Student: The target is an HTH HARE-type domain-containing protein from Mycoplasmopsis, and the stretch we have may be only one domain of it. Target sequence: MKESGGCMKTMLSIALEYISEKSKDGKNIKFNDIFKEIKANLNDKWVAEAENKNLDFKDLETNKKGELYRLLTVDSRFVHKGNNEWTIRNGFEINK
The binder is a nanobody, a single antibody domain. Starting design: QVQLVESGGGLVQAGDSLRLSCAASGRTSSIKAMAWFRQAPGKEREFVAAIIPEIEAPYYADSVRGRFTISKDNAKNTVNLRMNSLKSEDTAIYYCAALTDLRYLTLSDRSNYKYWGQGTQVTVSS

Modelled complex:
């Protein structure tokens, strides 16, 4: 289990933090890199979820990919830059 | 504003494979998902498979999982359905559809699809 300080992270909070940090130099962030970071943080939860729901893990992972894509598309803090690259809208900040 | 053109239908024997293609043209940047539905005689149009092309995330109806593969073609705005191990119950008109609103949790709901192709006949004889 990867828990630090007892704080539970969500897909949304991980995406916000990762994209905000990685886009500081003006770079746009590839979807697959965002998903990889989210998976690294939540994989143990996803394994447990798949077991509890009797789901094949590959199918659950595909659903999580779709969930991330929807979050990035509907949440106004994210900006789609084409070629499945993303950044944070100007004026939004994580941590104060 | 989006046009969808299916190709690749035909008559095959049970156990054979067949590949359907759907080419999108027009304002294709508005497309968020593409899907295949099918309609057998006397039945309602049913979901077969969908893909979110930008992330290449495929979704399947249980009846075709493991036998059919939906994928994005190297050609832009083209989606393929490779159908392996075909059965007589796969006989139907296959329709390509495009969704412009992100409700992927309902990708199997035909009412969410705005654009439709003309359909291509697939017939599987025993």
């Amino acid at each position: 289990m990867k828990e630090s300080g007892g704080c539970m992270k969500t897909m949304l909070s991980i995406a916000l933090e990762y994209i905000s940090e990685k886009s500081k130099d003006g770079k746009n962030i590839k979807f697959n890199d965002i998903f990889k970071e989210i998976k690294a943080n939540l994989n143990d939860k996803w394994v447990a979820e798949a077991e509890n729901k009797n789901l094949d893990f590959k199918d659950l992972e595909t659903n999580k990919k779709g969930e991330l894509y929807r979050l990035l598309t509907v949440d106004s803090r994210f900006v789609h830059k084409g070629n499945n690259e993303w950044t944070i809208r100007n004026g939004f900040e994580i941590n104060k | 504003q989006v046009q969808l053109v299916e190709s690749g239908g035909g008559l095959v024997q049970a156990g054979d494979s067949l590949r359907l293609s759907c080419a999108a043209s027009g304002r294709t940047s508005s497309i968020k998902a593409m899907a295949w539905f099918r309609q057998a005689p006397g039945k309602e149009r049913e979901f077969v498979a969908a893909i979110i092309p930008e992330i290449e995330a495929p979704y399947y109806a249980d009846s075709v999982r493991g036998r059919f593969t939906i994928s994005k073609d190297n050609a832009k705005n083209t989606v393929n359905l490779r159908m392996n191990s075909l059965k007589s119950e796969d006989t139907a008109i296959y329709y390509c559809a495009a969704l412009t609103d992100l409700r992927y949790l309902t990708l199997s709901d035909r009412s969410n699809y705005k654009y439709w192709g003309q359909g291509t006949q697939v017939t599987v004889s025993s």
How are the residues numbered, and how far can we trust what follows?

Tutor: Both chains are numbered sequentially along the sequences shown, not by an antibody scheme. A structure prediction model generates the structures and the binding outcomes alike; nothing here is measured, so whether any of these designs really binds is unknown.

Student: What does the site look like?

Tutor: Most of it is helical: the target's Phe31, Asp59, Thr62, Asn63, Lys65, Gly66, Tyr69, Arg70, Thr73 and Val74. His80 and Gly82 lie in strands, Asn83 and Asn84 in loops. It mixes an exposed aromatic ring, Tyr69, with positive charge at Lys65 and Arg70 and negative charge at Asp59.

In the starting model, the binder's CDR2 does much of the work. Ile52 packs against Tyr69, and Ile55 nestles among Phe31, Lys65 and Tyr69. Glu54 hydrogen-bonds to Tyr69, His80 and Asn84, while Tyr59 lies against Thr62. Just beyond CDR2, framework Arg65 forms a salt bridge with the target's Asp59. From CDR3, Leu102 packs on Tyr69 and Thr73, and its backbone hydrogen-bonds to Arg70.

Student: Trial 1 is Glu54Asn/Ile55Trp/Ala57Thr, all in CDR2. How does it fare?

Tutor: It is predicted to bind far more weakly than the starting design, which remains the current lead. Glu54 loses its negative charge, Ile55 gives way to a much bulkier ring, and Ala57, which only grazes Thr62, gains a hydroxyl. The model no longer settles on a reliable pose, so there are no new contacts to read. Trp55 may be too large for the space Ile55 fills, but the three mutations can't be separated.

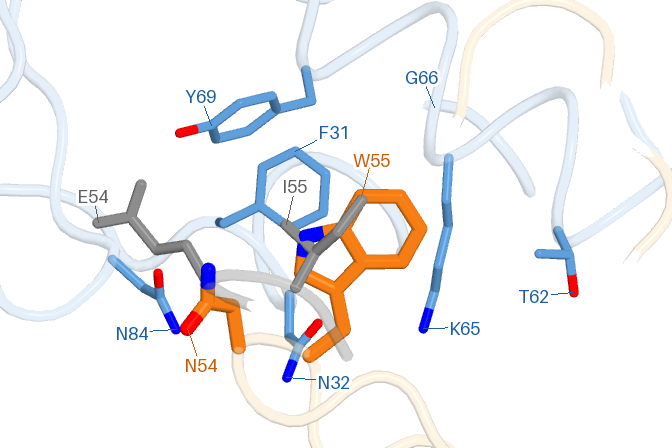
Close-up of Ile55Trp and Glu54Asn near the target's Phe31, Lys65, Tyr69 and Asn84, with the old side chains in gray, the new ones in orange and the target's residues in blue. These views use one predicted model apiece and draw its polar contacts as dashes; some don't hold up in repeat predictions, and the text doesn't count them.

Student: Trial 2 also changes CDR2: Glu54Phe/Ile55Val/Tyr59Arg. What happens?

Tutor: Predicted binding is much reduced, and the current lead stays as it is. Again the placement on the target is unreliable. Phe54 cannot supply the carboxylate that bonds to Tyr69, His80 and Asn84; Val55 is slightly smaller than Ile; Arg59 swaps an aromatic ring for a charged chain. Losing Glu54's polar contacts is a plausible cause, though any of the three could contribute.

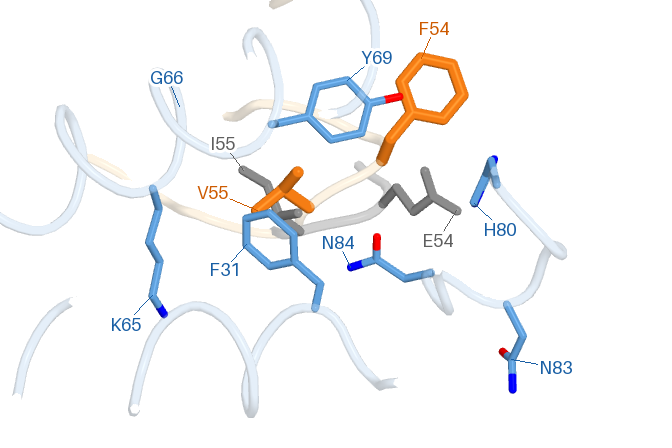
Close-up of Ile55Val and Glu54Phe near the target's Phe31, Lys65, Tyr69, His80 and Asn84.

Student: Trial 3 is a single mutation, Ile55Thr. Does it matter much?

Tutor: Very much: it underperforms the current lead in silico by a wide margin and is not kept. Ile55 sits against Phe31, Tyr69 and Lys65 of the target, and with Thr there the model loses confidence in the pose. Thr is smaller and more polar, so it probably offers too little greasy surface to those two aromatic rings. With nothing else altered, the drop belongs to this position.

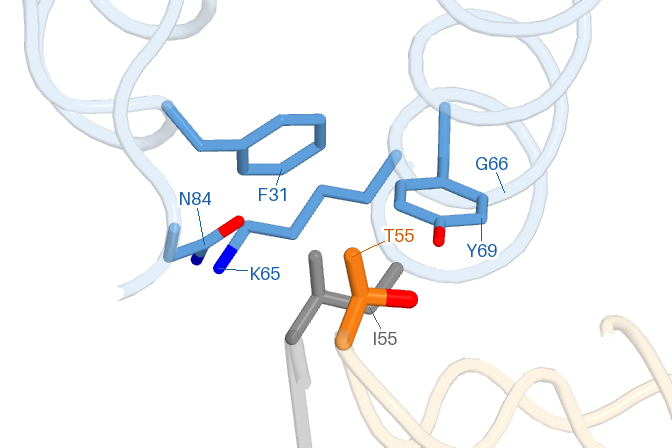
Close-up of Ile55Thr near the target's Phe31, Lys65 and Tyr69.

Student: Trial 4 moves to CDR3 with Leu102Pro. What is the result?

Tutor: Predicted binding is stronger, so Leu102Pro is carried forward in a new current lead. The contacts don't explain why. Leu102 packs on Tyr69 and Thr73 and makes a backbone hydrogen bond to Arg70; Pro102 keeps only the packing on Thr73. Proline does restrict a loop's backbone, but nothing in the contacts shows whether that helps here.

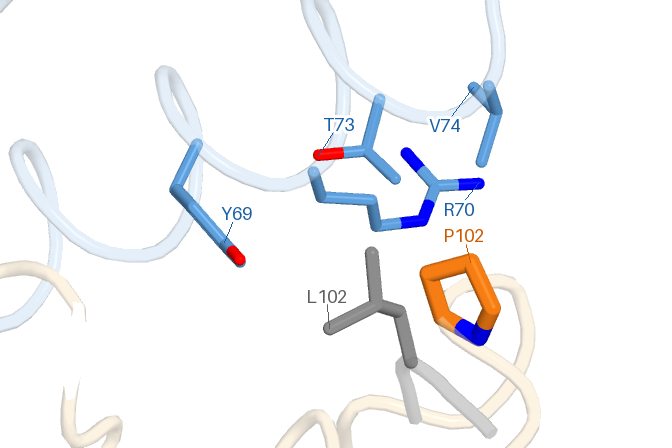
Close-up of Leu102Pro near the target's Tyr69, Arg70, Thr73 and Val74.

Student: Trial 5 adds Pro58Thr/Thr106Tyr/Ser108Arg, one mutation in CDR2 and two in CDR3. Better or worse?

Tutor: This triple outperforms the current lead in silico, and all three mutations are kept. The visible change is at 106: Thr has no lasting contact with the target, whereas Tyr packs against Arg70 and hydrogen-bonds to it. Residue 58 only grazes Thr62 before and after, and 108 has no steady contact either way. Tyr106, with its larger aromatic side chain, is therefore the likeliest contributor, but no trial isolates it.

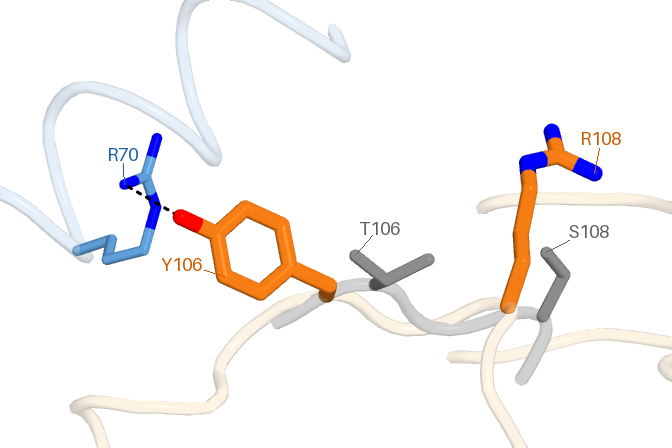
Close-up of Thr106Tyr and Ser108Arg near the target's Arg70.

Student: Trial 6 is Glu54Asn/Leu105Met/Tyr106Met, combining CDR2 and CDR3. How does that go?

Tutor: It is predicted to bind far more weakly, and the current lead is unchanged. Asn54 keeps contact with Tyr69 and a backbone hydrogen bond to Asn84, but loses Glu54's bond to His80 and its packing on Asn84. Met105 still covers Tyr69 and Arg70 much as Leu105 does. Met106 has no steady contact, so the new Arg70 contacts vanish. The lost polar contacts at 54 and 106 may both count; the trial can't divide the blame.

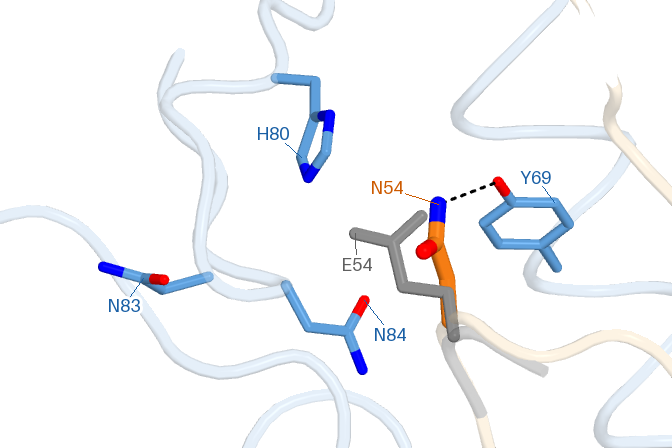
Close-up of Glu54Asn near the target's Tyr69, His80, Asn83 and Asn84.

Student: Trial 7 is Tyr59Trp alone, in CDR2. What does the larger ring do?

Tutor: Predicted binding is improved, and Trp59 joins the current lead. Tyr59 packs on Thr62, and its side chain hydrogen-bonds to that residue's backbone. Trp59 gives up that bond but packs on both Thr62 and Gly66 and hydrogen-bonds to Asn63. The likely benefit is the broader aromatic surface laid along the target's helix.

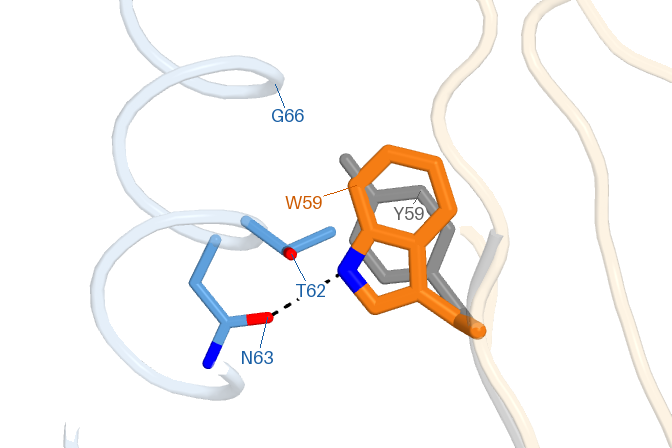
Close-up of Tyr59Trp near the target's Thr62, Asn63 and Gly66.

Student: Trial 8 is Pro53Leu/Leu107Pro, one mutation in each loop. Any effect?

Tutor: Yes, the pair is predicted to bind more tightly, and both mutations are carried forward. The reason is not visible at the interface: neither position has a steady target contact before or after. Glu54 even loses its backbone hydrogen bond to Asn84, though its side-chain contacts remain. The gain belongs to the pair, without an explanation.

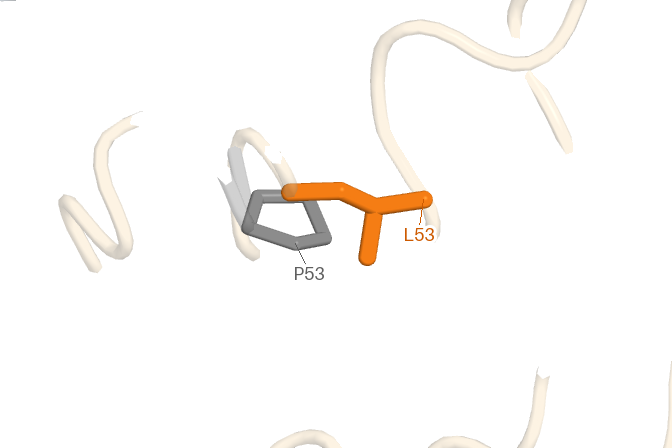
Close-up of Pro53Leu, where no target residue is close enough to be drawn.

Student: Trial 9 is Ala57Thr/Trp59Asn, both in CDR2. Where does that leave the design?

Tutor: Much worse off: predicted binding is far weaker, and the current lead keeps Ala57 and Trp59. Thr57 actually gains packing on Thr62 and Lys65, but Asn59 merely grazes Asn63, losing Trp59's hold on Thr62 and Gly66. Asn is probably too small and polar to replace the aromatic ring, although Thr57 can't be cleared of a part in the loss.

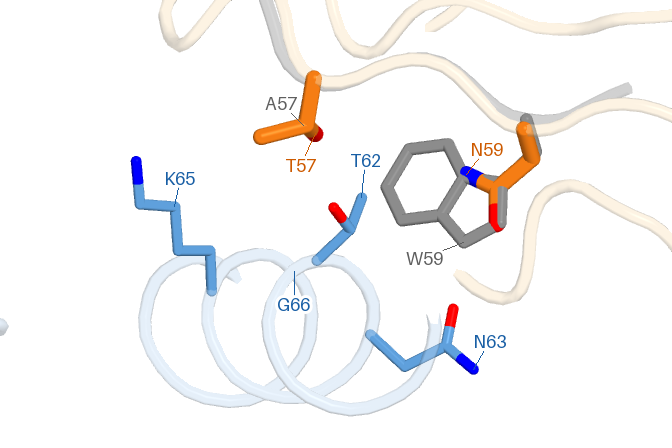
Close-up of Trp59Asn and Ala57Thr near the target's Thr62, Asn63, Lys65 and Gly66.

Student: Trial 10 is Trp59Tyr, so the earlier residue returns in the updated design. Does it do as well?

Tutor: No, predicted binding is weaker, though the drop is less severe than in trial 9. Trp59 stays. Tyr59 regains the hydrogen bond to Thr62's backbone but loses the packing on Gly66 and the bond to Asn63. This mirrors trial 7, and both comparisons fit a preference for the larger aromatic side chain.

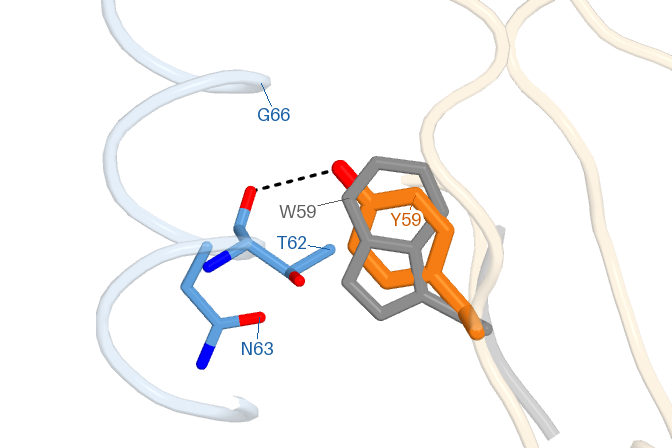
Close-up of Trp59Tyr near the target's Thr62, Asn63 and Gly66.

Student: Trial 11 is Ile52Leu/Leu105Ser, across CDR2 and CDR3. What follows?

Tutor: The double mutant underperforms in silico by a large margin, so neither mutation is kept. Leu52 still packs on Tyr69, as Ile52 does. Ser105 touches Arg70 but no longer Tyr69, and neighboring Tyr106 loses its contacts with Arg70. Small, polar Ser probably leaves Tyr69 poorly covered, but Ile52Leu is not ruled out as a contributor.

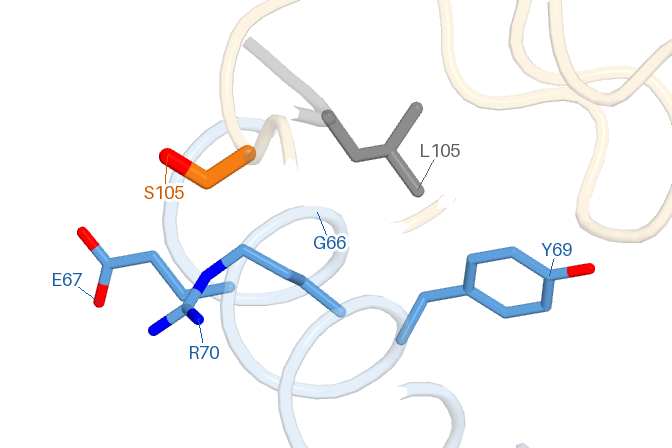
Close-up of Leu105Ser near the target's Gly66, Glu67, Tyr69 and Arg70.

Student: Trial 12 is Arg103Tyr in CDR3. Does this one shift anything?

Tutor: Predicted binding is essentially unchanged, and the current lead keeps Arg103. Arg103 only brushes Arg70 and Val74. Tyr103 makes a hydrogen bond to Arg70, but through its backbone, so the new side chain adds no clear contact of its own. That extra bond brings no predicted advantage.

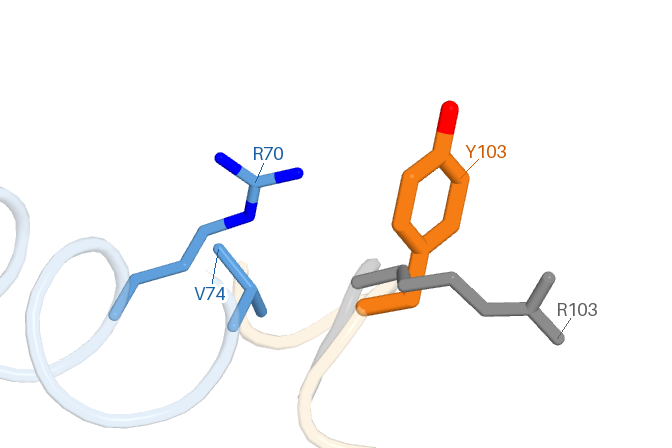
Close-up of Arg103Tyr near the target's Arg70 and Val74.

Student: Trial 13 returns to CDR2 with Glu54Gln/Ile55Thr. What now?

Tutor: Predicted binding is sharply reduced, the pose becomes unreliable, and the current lead stands. Gln54 is close to Glu in size but carries no charge, and Thr55 again replaces the greasy side chain beside Phe31 and Tyr69. Since Ile55Thr alone is enough for a large loss in trial 3, it may account for this one too. What Gln54 does by itself remains unknown.

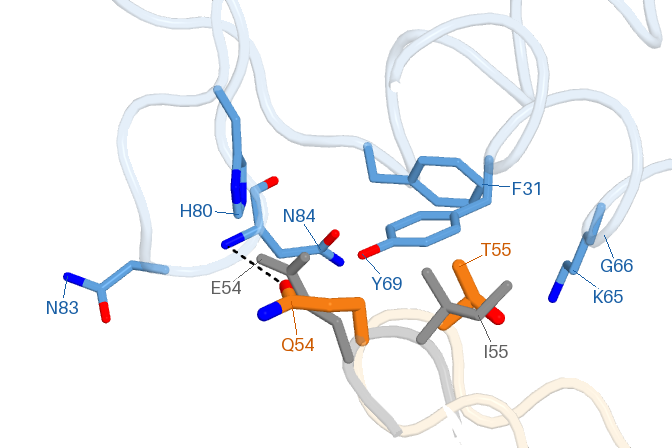
Close-up of Glu54Gln and Ile55Thr near the target's Phe31, Lys65, Tyr69, His80 and Asn84.

Student: Trial 14 is Thr58Ser/Arg103Lys/Leu105Tyr. How does this combination do?

Tutor: It is predicted to bind far more weakly and is dropped. Ser58 still only grazes Thr62, Lys103 gains a backbone hydrogen bond to Arg70, and Trp59 picks up packing on Asn63. Against those, Tyr105 loses Leu105's packing on Tyr69 and just touches Arg70. That loss is the likeliest problem, but the trial alone can't prove it.

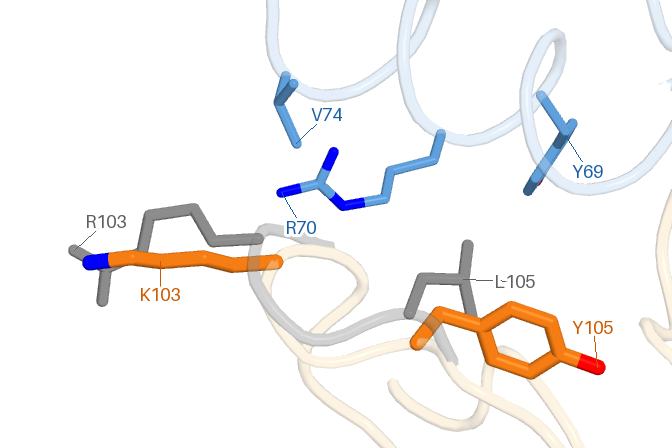
Close-up of Leu105Tyr and Arg103Lys near the target's Tyr69, Arg70 and Val74.

Student: Trial 15 is Leu105Tyr by itself. What does it show?

Tutor: The single mutation also has far weaker predicted binding, and Leu105 is retained. Tyr105 again leaves Tyr69 and only grazes Arg70. Tyr106 loses its contacts with Arg70, while Arg103 gains packing on Val74. Tyr's larger, partly polar side chain seems a poor substitute for compact, greasy Leu here.

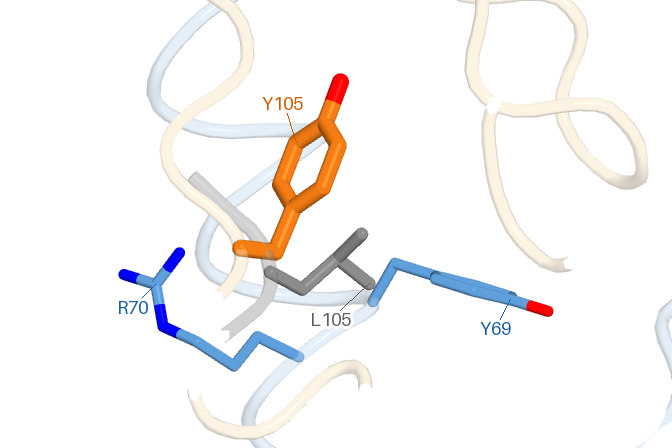
Close-up of Leu105Tyr near the target's Tyr69 and Arg70.

Student: Trial 16 is Leu105Asp, which puts a negative charge near Arg70. Does the charge pay off?

Tutor: Not enough: predicted binding is reduced, though less drastically than with Tyr105, and the current lead is kept. Asp105 does form a salt bridge with Arg70, and Lys32 of the binder newly packs on Tyr69. But Asp105 abandons Tyr69, lies against the target's like-charged Glu67, and Tyr106 loses Arg70. The new salt bridge apparently doesn't repay the lost greasy contact.

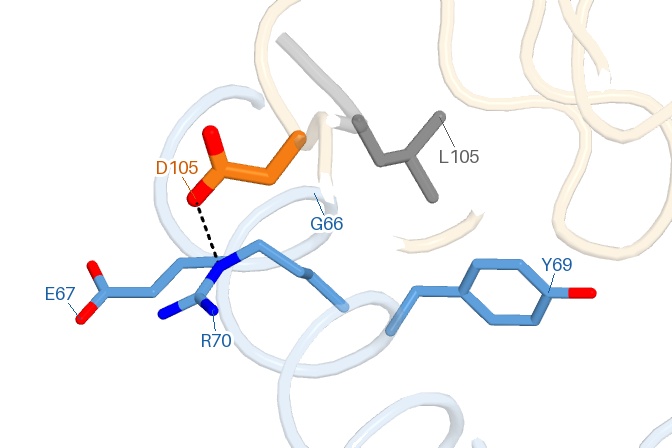
Close-up of Leu105Asp near the target's Gly66, Glu67, Tyr69 and Arg70.

Student: Which design stands at the end?

Tutor: The lead from trial 8, which combines Leu102Pro, Pro58Thr, Thr106Tyr, Ser108Arg, Tyr59Trp, Pro53Leu and Leu107Pro. It is predicted to bind far more tightly than the starting design, with a confidently modelled interface. Final design: QVQLVESGGGLVQAGDSLRLSCAASGRTSSIKAMAWFRQAPGKEREFVAAIILEIEATWYADSVRGRFTISKDNAKNTVNLRMNSLKSEDTAIYYCAALTDPRYLYPRDRSNYKYWGQGTQVTVSS

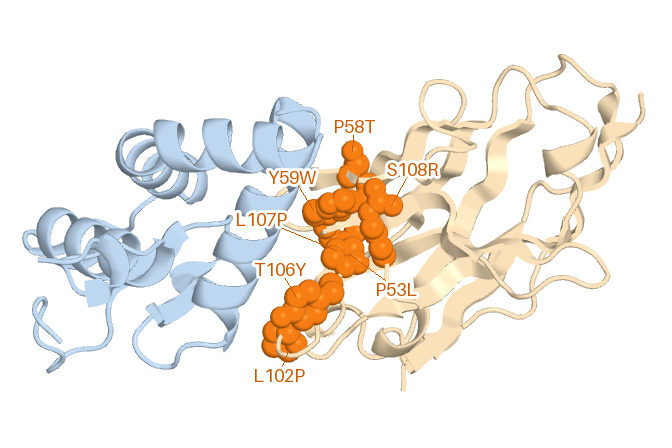
The whole final complex, with the target in pale blue, the binder in pale orange and the side chains that differ from the start as orange spheres.

Student: So what does this target want from a binder?

Tutor: The predictions favor greasy side chains around the target's Tyr69. At 55, Ile is favored beside Phe31 and Tyr69: Thr alone costs a great deal, while Val and Trp fail only in company. At 105, Leu is favored; Tyr and Asp each do worse alone, so neither a bigger ring nor a salt bridge to Arg70 makes up for it. Ile52 also packs on Tyr69, but its one replacement, Leu, is never tested alone.

At 59, a large aromatic side chain suits the stretch from Thr62 to Gly66, with Trp predicted to be better than Tyr. Small, polar Asn looks poor there, though it is tested only alongside Ala57Thr.

Polar contacts matter at the edges. Keeping Glu54 is prudent for its bonds to Tyr69, His80 and Asn84: Asn, Phe and Gln all appear in much weaker designs, but always with other mutations. Tyr106 is a reasonable partner for Arg70, with the same caution. Arg65 pairs with Asp59 and is never varied, so its importance is untested.

Finally, contacts don't tell the whole story. Pro102 is favored despite making fewer of them, and the Leu53/Pro107 pair helps without touching the target steadily. Meanwhile, an added hydrogen bond at 103 changes nothing. The safest course is to protect the greasy core first, then judge each new polar contact by what it displaces.